# A nanobody against the ribosomal maturation protein DarP

An aspartate on one helix of DarP is the landmark of this site, where serine, arginine and tyrosine side chains from the nanobody's CDR2 converge. The target is the dual-action ribosomal maturation protein of a BD1-7 clade bacterium, possibly a single domain of it.

Target sequence: MTDNENIDDDGLELKSKTQIKREVEALQHLGKLLLEVPDAVYKSFPIPAELDSALQETRRIKSNQALKRQYQYIGKVMRRIDAEPIQQAYDDYKNGRKKLAREFQRLEEVRDQLVTGDQDALNQVIAEFPAVDIQQLRQLIRAAQQEKKLNKPPKNYRKLFQVLKSLKEEST

Starting nanobody: QVQLQESGGGLVQAGGSLRLSCAASGNTEGLPYMGWYRQAPGKEREFVAAISDSGRTYYADSVKGRFTISRDNAKNTVYLQMNSLKPEDTAVYYCASLLELYWGQGTQVTVSS

Co-folded model of the target and the binder:
Amino acid sequence: MTDNENIDDDGLELKSKTQIKREVEALQHLGKLLLEVPDAVYKSFPIPAELDSALQETRRIKSNQALKRQYQYIGKVMRRIDAEPIQQAYDDYKNGRKKLAREFQRLEEVRDQLVTGDQDALNQVIAEFPAVDIQQLRQLIRAAQQEKKLNKPPKNYRKLFQVLKSLKEEST
Amino acid sequence: QVQLQESGGGLVQAGGSLRLSCAASGNTEGLPYMGWYRQAPGKEREFVAAISDSGRTYYADSVKGRFTISRDNAKNTVYLQMNSLKPEDTAVYYCASLLELYWGQGTQVTVSS
């Protein structure tokens, strides 16, 4: 029989064995993720003392077997508290990180387009950032192309990204 | 890089109020998770309040009900309204961009009895 064969449709709150297992595993996984959050950010999360103690104890465990048991314990602690505000805090942190990473990745893509000689990318940068030093930008592009062709250290390739980043920051 | 400038600190009597401001410059999307921290003499820097991109707010237990964090995204500014101030609130208050771990220079808040 599947985990859903015993679904009792007696009310809206009844859950299958599969749903309960997924929820337990999700809370345990959140506990693992909290250990990866930088300390300054972690301190902003609404972590009850019991959970905080369990998380800090986990950092001292080195055996994989003991860690597995400790994560199960953290999951039990999380079921005893209201975990939703903690999940929301983590999601806010994670979404902020994704937004920042996408912004940098977009700038890297523009840089790479410029280095390939993509005239449309160059025209877009000039139109979007009227303060750009066009001569400097063209010189950096040519220098980065030459570094790549000659297999030299990518100094101008890196500088081009910094110029694009500065242009983006100034337009705010 | 993002630059953070705090203002609004000063001397105030216990029971009084202050409003701190943190103006950010240099990044159109650099305020997705902002916070206020404080450091009293001889103590470690401690968390006070944070606000996410979505506007969800977080507070240290010691300031809940007395302090309010808010943001104005059009001005790239985060605020800390501090009410019912106590002498133990005396500290240098720092604004932070928590995702990039940038800190402002700090503003002194002194609460006298």
């Amino acid at each position: 029989m599947t985990d859903n064969e015993n679904i009792d449709d007696d009310g809206l709150e009844l859950k299958s064995k599969t749903q309960i297992k997924r929820e337990v595993e999700a809370l345990q996984h959140l506990g693992k993720l909290l250990l990866e959050v930088p300390d300054a950010v972690y301190k902003s999360f609404p972590i009850p003392a019991e959970l905080d103690s369990a998380l800090q104890e986990t950092r001292r465990i080195k055996s994989n077997q003991a860690l597995k048991r400790q994560y199960q314990y953290i999951g039990k602690v999380m079921r005893r508290i209201d975990a939703e505000p903690i999940q929301q805090a983590y999601d806010d942190y994670k979404n902020g990180r994704k937004k920042l990473a996408r912004e940098f990745q977009r700038l890297e893509e523009v840089r790479d387009q410029l280095v390939t000689g993509d005239q449309d990318a160059l025209n877009q940068v000039i139109a979007e950032f009227p303060a750009v030093d066009i001569q400097q930008l063209r010189q950096l592009i040519r220098a980065a192309q030459q570094e790549k062709k000659l297999n030299k250290p990518p100094k101008n390739y890196r500088k081009l990204f910094q110029v694009l980043k500065s242009l983006k920051e100034e337009s705010t | 890089q993002v630059q953070l400038q705090e203002s609004g600190g000063g001397l105030v009597q216990a029971g009084g109020s202050l409003r701190l401001s943190c103006a950010a410059s240099g990044n159109t999307e650099g305020l997705p998770y902002m916070g206020w921290y404080r450091q009293a003499p001889g103590k470690e820097r401690e968390f006070v309040a944070a606000i996410s991109d979505s506007g969800r707010t977080y507070y240290a237990d010691s300031v809940k009900g007395r302090f309010t964090i808010s943001r104005d995204n059009a001005k790239n500014t985060v605020y800390l309204q501090m009410n019912s101030l106590k002498p133990e609130d005396t500290a240098v208050y720092y604004c932070a961009s928590l995702l990039e771990l940038y800190w402002g220079q700090g503003t002194q808040v002194t609460v006298s009895s």

All structures and binding outcomes here are computational predictions, not measurements. Numbering runs sequentially along each chain and follows no antibody scheme. Each candidate carries one or more swaps in the nanobody and is compared with the reference, the best design so far.

## Candidate 1: N27H + S52N + R56K + L99R

N27H + S52N + R56K + L99R is strongly disfavored by the calculation. In the reference, CDR2 residues S52 and R56 hold target D92 by a hydrogen bond and a salt bridge, CDR3's L99 lies against target Y93, G96 and R97, and CDR1's N27 is peripheral. An arginine beside target R97 could be repelled, but the candidate has no reliable binding geometry, and the swaps cannot be separated.

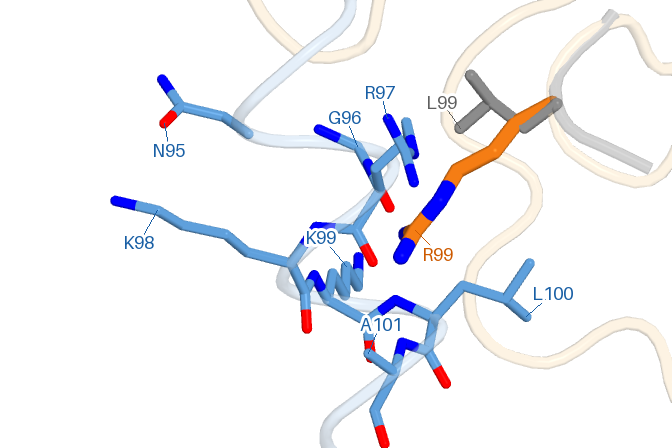
L99R overlaid on the reference pose near target G96, R97 and K99, with the old side chain gray, the new one orange and target residues blue. Throughout, dashed lines are the polar contacts of just the one model drawn; a bond that most other predictions lack is treated as absent in the text.

## Candidate 2: G26N + A50Q + Y58F + E100I

G26N + A50Q + Y58F + E100I is predicted to impair binding severely. Phenylalanine cannot make the hydrogen bond from CDR2's Y58 to target D92, and glutamine adds bulk where A50 just reaches target S44. Binder G26 grazes the target's C-terminal end, and binder E100 rests on target L100. The complex is too uncertain to show which change matters.

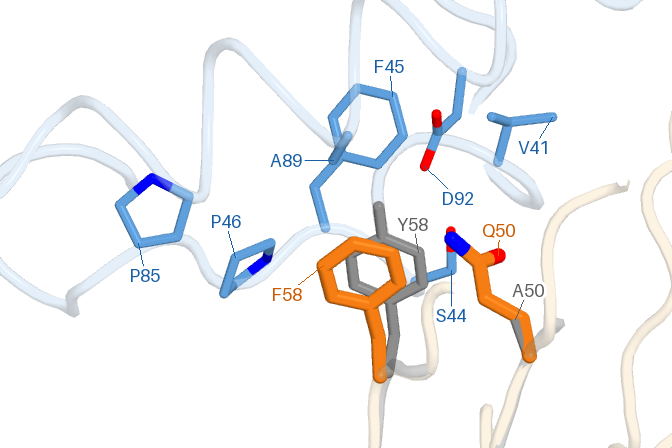
Y58F and A50Q overlaid on the reference pose, with target S44, P46, A89 and D92.

## Candidate 3: G26R + S52N + S54G + L98F

The calculation finds G26R + S52N + S54G + L98F highly unfavorable and cannot place the nanobody with confidence. S52N again lengthens a hydrogen-bond partner of target D92, which may spoil its alignment. The other positions make only glancing contact in the reference, including CDR3's L98 beside target A40 and V41.

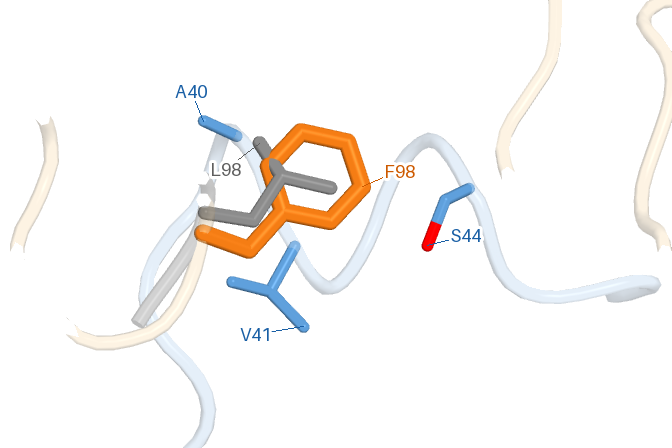
L98F overlaid on the reference pose, beside target A40, V41 and S44.

## Candidate 4: Y58F

Y58F alone is computed to be very unfavorable. The reference tyrosine sits against target P46 and A89 and hydrogen-bonds to D92. Phenylalanine keeps the ring and removes only the hydroxyl, yet no dependable complex emerges. That suggests the bond to D92 is important, and this swap could suffice to explain candidate 2.

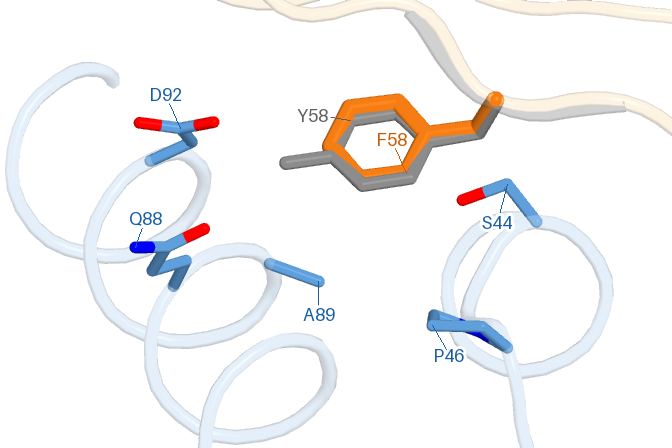
Y58F overlaid on the reference pose, among target P46, A89 and D92.

## Candidate 5: Y58M

Y58M is also predicted to weaken binding greatly. Methionine could offer a flexible nonpolar surface to target P46 and A89, but it has neither the ring nor a donor for D92. The docking is again uncertain, consistent with hydrophobic contact being insufficient here.

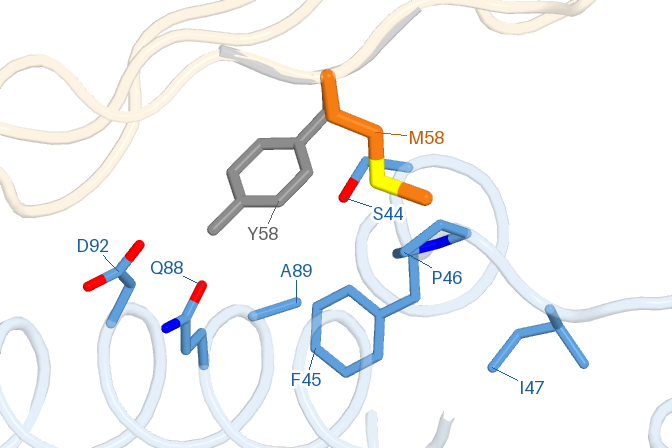
Y58M overlaid on the reference pose, near target P46, A89 and D92.

## Candidate 6: L98E

The calculation heavily disfavors L98E. The leucine only brushes target A40 and V41, so lost contact hardly explains why the modelled binding mode becomes unreliable. A charge may be costly beside these nonpolar residues, or the leucine may help shape CDR3.

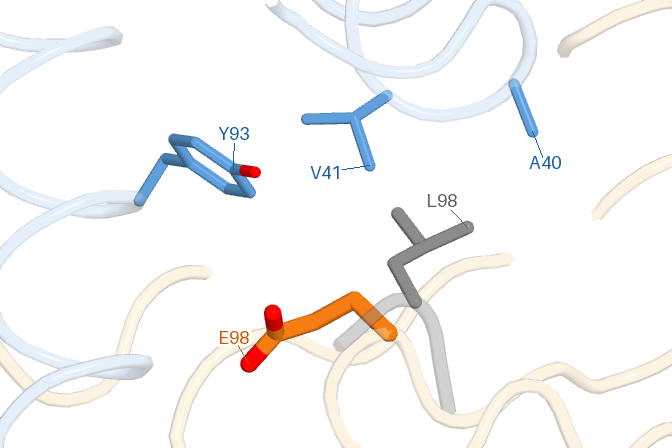
L98E overlaid on the reference pose, with target A40, V41 and Y93.

## Candidate 7: A50E

For A50E, the prediction is a large loss of binding, with no well-defined complex. The alanine makes marginal contact with target S44, which is also contacted by binder Y33 and F47. A longer, charged side chain may not fit among them.

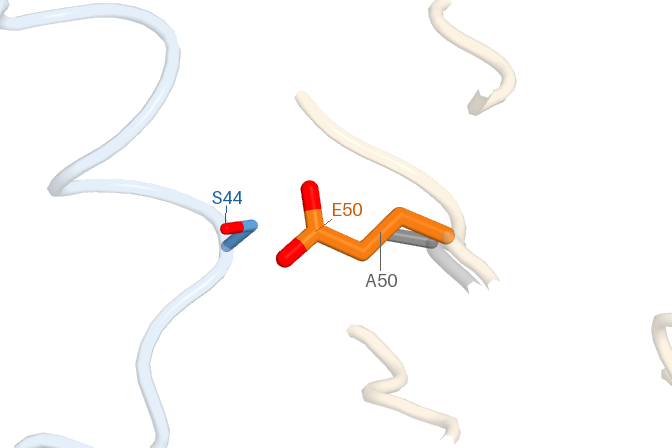
A50E overlaid on the reference pose, next to target S44.

## Candidate 8: G26T + S52R + L99H + L101M

The calculation disfavors G26T + S52R + L99H + L101M by a wide margin. Arginine could in principle pair with target D92, but it is far larger than the serine bonded there. Histidine brings polarity to leucine's seat on target Y93, G96 and R97, while binder G26 and L101 lie at the fringe. Without a trustworthy arrangement of the chains, these remain possible causes only.

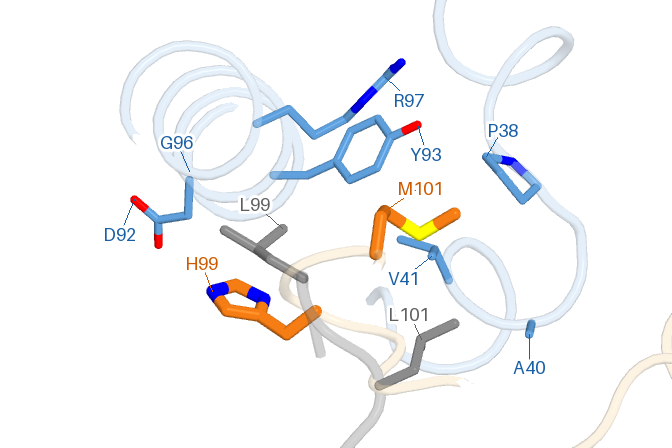
L99H and L101M, with target P38, A40, Y93, G96 and R97.

## Candidate 9: L98F

On its own, L98F is predicted to impair binding sharply. The slight contact of leucine with target A40 and V41 gives way to an uncertain complex, so this swap could account for candidate 3. Since a nonpolar ring fares as poorly as glutamate, leucine's size and shape may matter beyond its hydrophobicity.

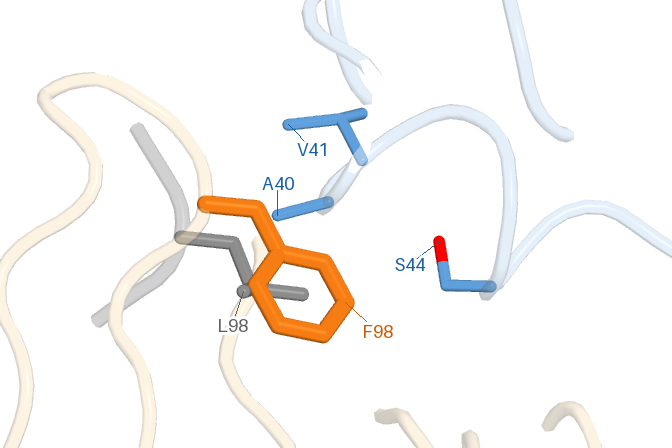
L98F beside target A40, V41 and S44.

## Candidate 10: Y33E

Y33E comes out as strongly unfavorable in the calculation. In CDR1, Y33 covers target V41 and F45 and hydrogen-bonds to S44. Glutamate replaces that aromatic surface with a charge not far from target D92. Either change could be why the nanobody finds no convincing placement.

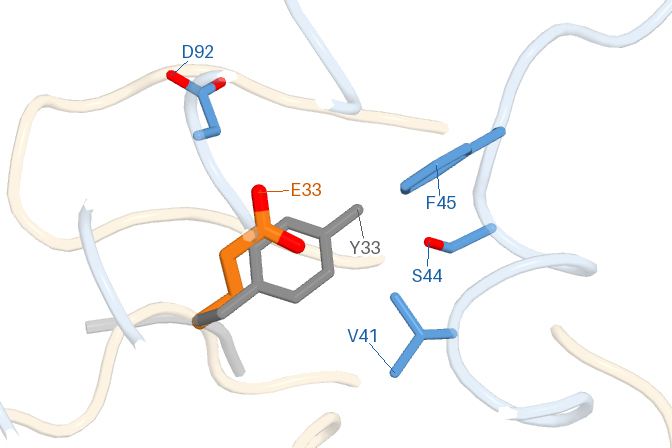
Y33E overlaid on the reference pose, with target V41, S44, F45 and D92.

## Candidate 11: N27D + P32S + Y33W + L98G

With N27D + P32S + Y33W + L98G, predicted binding falls steeply. Serine gives up the rigid proline that rests on target G96, tryptophan enlarges the ring at target V41, and glycine strips away the L98 side chain. N27D adds an acid near target E103 and E169. The resulting model is too doubtful to single out one swap.

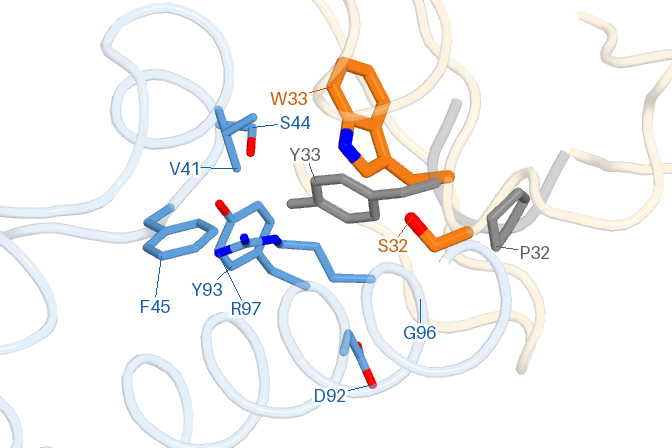
Y33W and P32S overlaid on the reference pose, near target V41, S44 and G96.

## Candidate 12: E29L + P32F + D53G + E100G

E29L + P32F + D53G + E100G is computed to be much less favorable than the reference. E29L removes a like-charge encounter with target E103, but D53G deletes the salt bridge to target K99. Phenylalanine may crowd target G96, and binder position 100 loses the side chain that meets target L100. No credible complex is predicted, so any benefit of E29L is hidden.

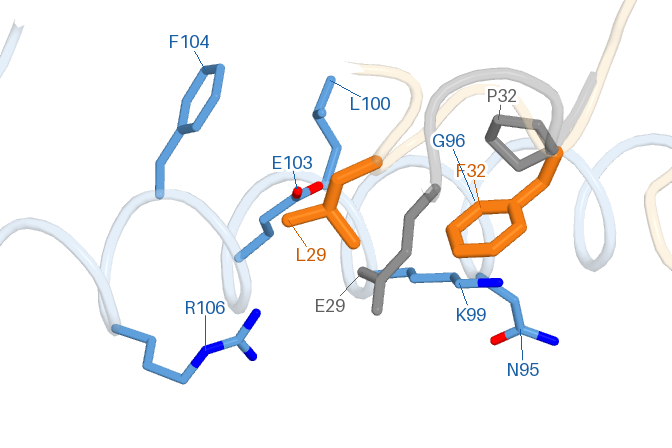
P32F and E29L overlaid on the reference pose, with target G96, K99, L100 and E103.

## Candidate 13: E100L

E100L is predicted to improve binding. The direct contact does not explain it, since the new leucine touches target L100 more lightly than glutamate did. The gains appear elsewhere: binder N27 settles against target E169, L98 against A40, and L101 against P38. Removing a charge beside a hydrophobic residue may let the loops seat better. Isoleucine and glycine were tried here only alongside other swaps, so they do not test this idea. E100L is carried forward in the new reference.

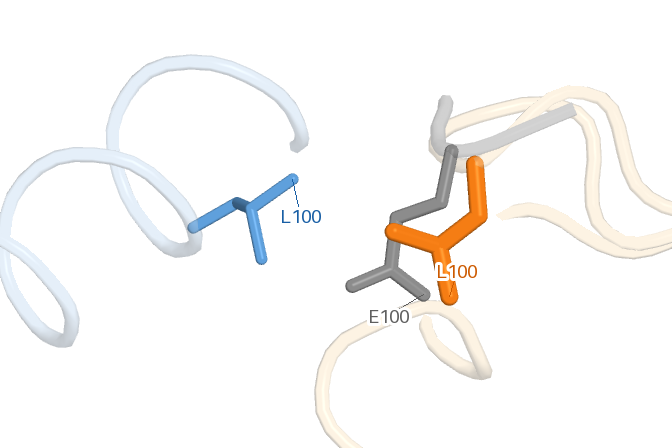
E100L in the binder, opposite target L100.

## Candidate 14: G26F + T28P + Y58H + L99G

Added to the new reference, G26F + T28P + Y58H + L99G is strongly disfavored by the calculation, and the placement becomes uncertain. Histidine can donate a hydrogen bond, but may be too short to reach target D92 as tyrosine does. Glycine removes the leucine lying on target Y93 and G96. The CDR1 swaps replace residues that only skim target T172 and could also distort that loop.

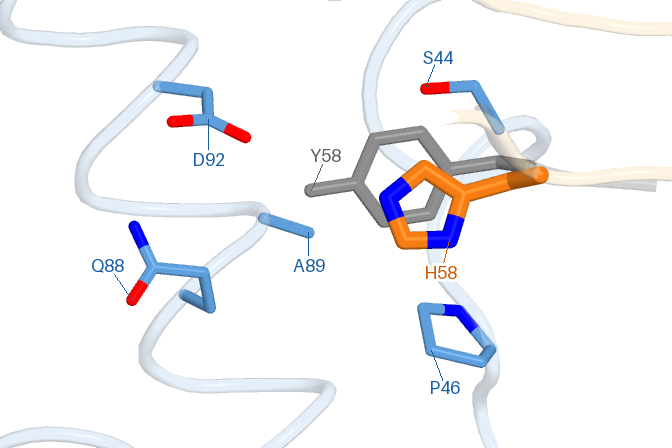
Y58H, with target P46, A89 and D92.

## Candidate 15: G30L + Y33F + S54V + R56N

The calculation strongly favors G30L + Y33F + S54V + R56N. Binder G30 has no consistent target contact, whereas leucine lies against target K168 and E169, probably along their aliphatic stems. F33 rests on target V41, giving up the reference tyrosine's hydrogen bond to S44 and contact with Y93. N56 trades arginine's salt bridge with target D92 for a hydrogen bond, and stays against Q88 without bonding to it. V54 remains marginal.

The nanobody's framework also engages further: Q1 makes a backbone hydrogen bond to target E170, V2 meets E169, and S25 bonds to the E169 backbone. The indirect contacts gained in candidate 13 disappear. A better grip on the target's C-terminal end is a plausible explanation, though no swap can be credited individually. All four join E100L in the reference.

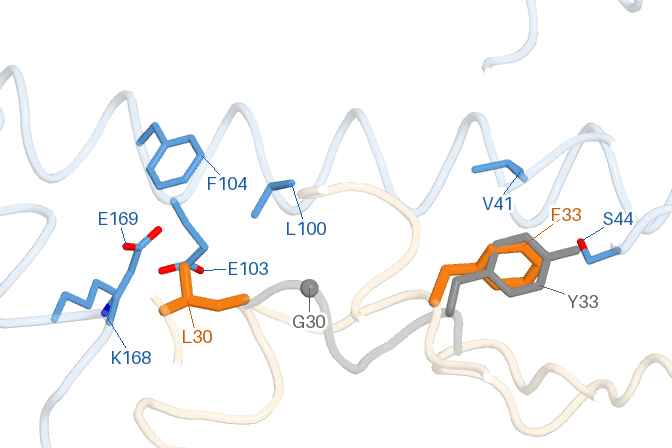
Y33F and G30L, with target V41, S44, K168 and E169.

## Candidate 16: Y102E

Y102E is computed to be unfavorable. The CDR3 tyrosine hydrogen-bonds to target K165 and E169 and leans on E169, while glutamate keeps no lasting contact. Binder Q1 also loses its bond to target E170, and binder L100 its contact with target F104. Glutamate might pair with K165, but its shorter reach and repulsion from E169 likely outweigh that. The reference keeps Y102.

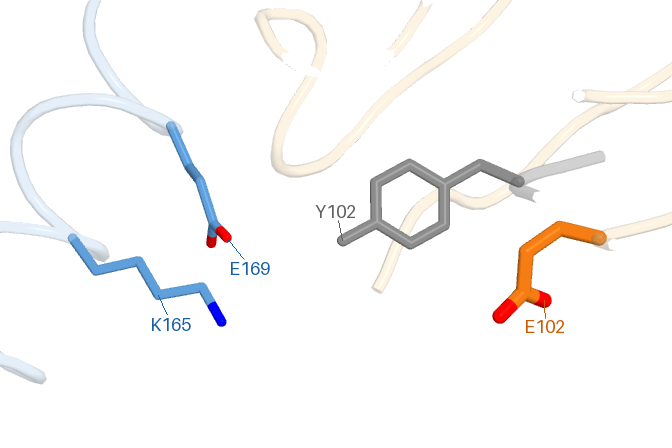
Y102E beside target K165 and E169.

## What the predictions favor at this site

The best design overall is candidate 15, carrying G30L + Y33F + S54V + R56N + E100L. Its interface is confidently modelled, and it is predicted to bind far better than the start.

Final nanobody: QVQLQESGGGLVQAGGSLRLSCAASGNTELLPFMGWYRQAPGKEREFVAAISDVGNTYYADSVKGRFTISRDNAKNTVYLQMNSLKPEDTAVYYCASLLLLYWGQGTQVTVSS

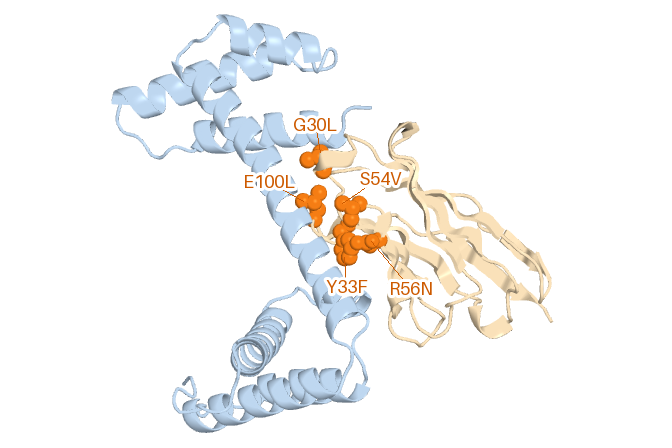
The final complex, with the target pale blue, the binder pale orange and side chains that differ from the start as orange spheres.

Around target D92, the predictions favor hydrogen-bonding side chains at binder S52, N56 and Y58. The tyrosine has the clearest support, and a salt bridge from position 56 is not required. Nearby, binder D53 pairs with target K99, though it is never tested alone.

The nonpolar surfaces are matched by binder F33 on target V41, P32 on G96, L99 along Y93 to L100, and L100 on target L100 and F104. Framework Y37 and F47 cover target A40, K43 and S44. At the target's C-terminal end, the preferred design surrounds E169 with L30, the ring and hydroxyl of Y102, and backbone hydrogen bonds involving Q1, S25 and G26.

The calculations argue against glutamate at binder positions 33, 50, 98, 100 and 102, against phenylalanine at 98, and against phenylalanine or methionine at 58. Even lightly touching residues such as A50 and L98 appear best left alone.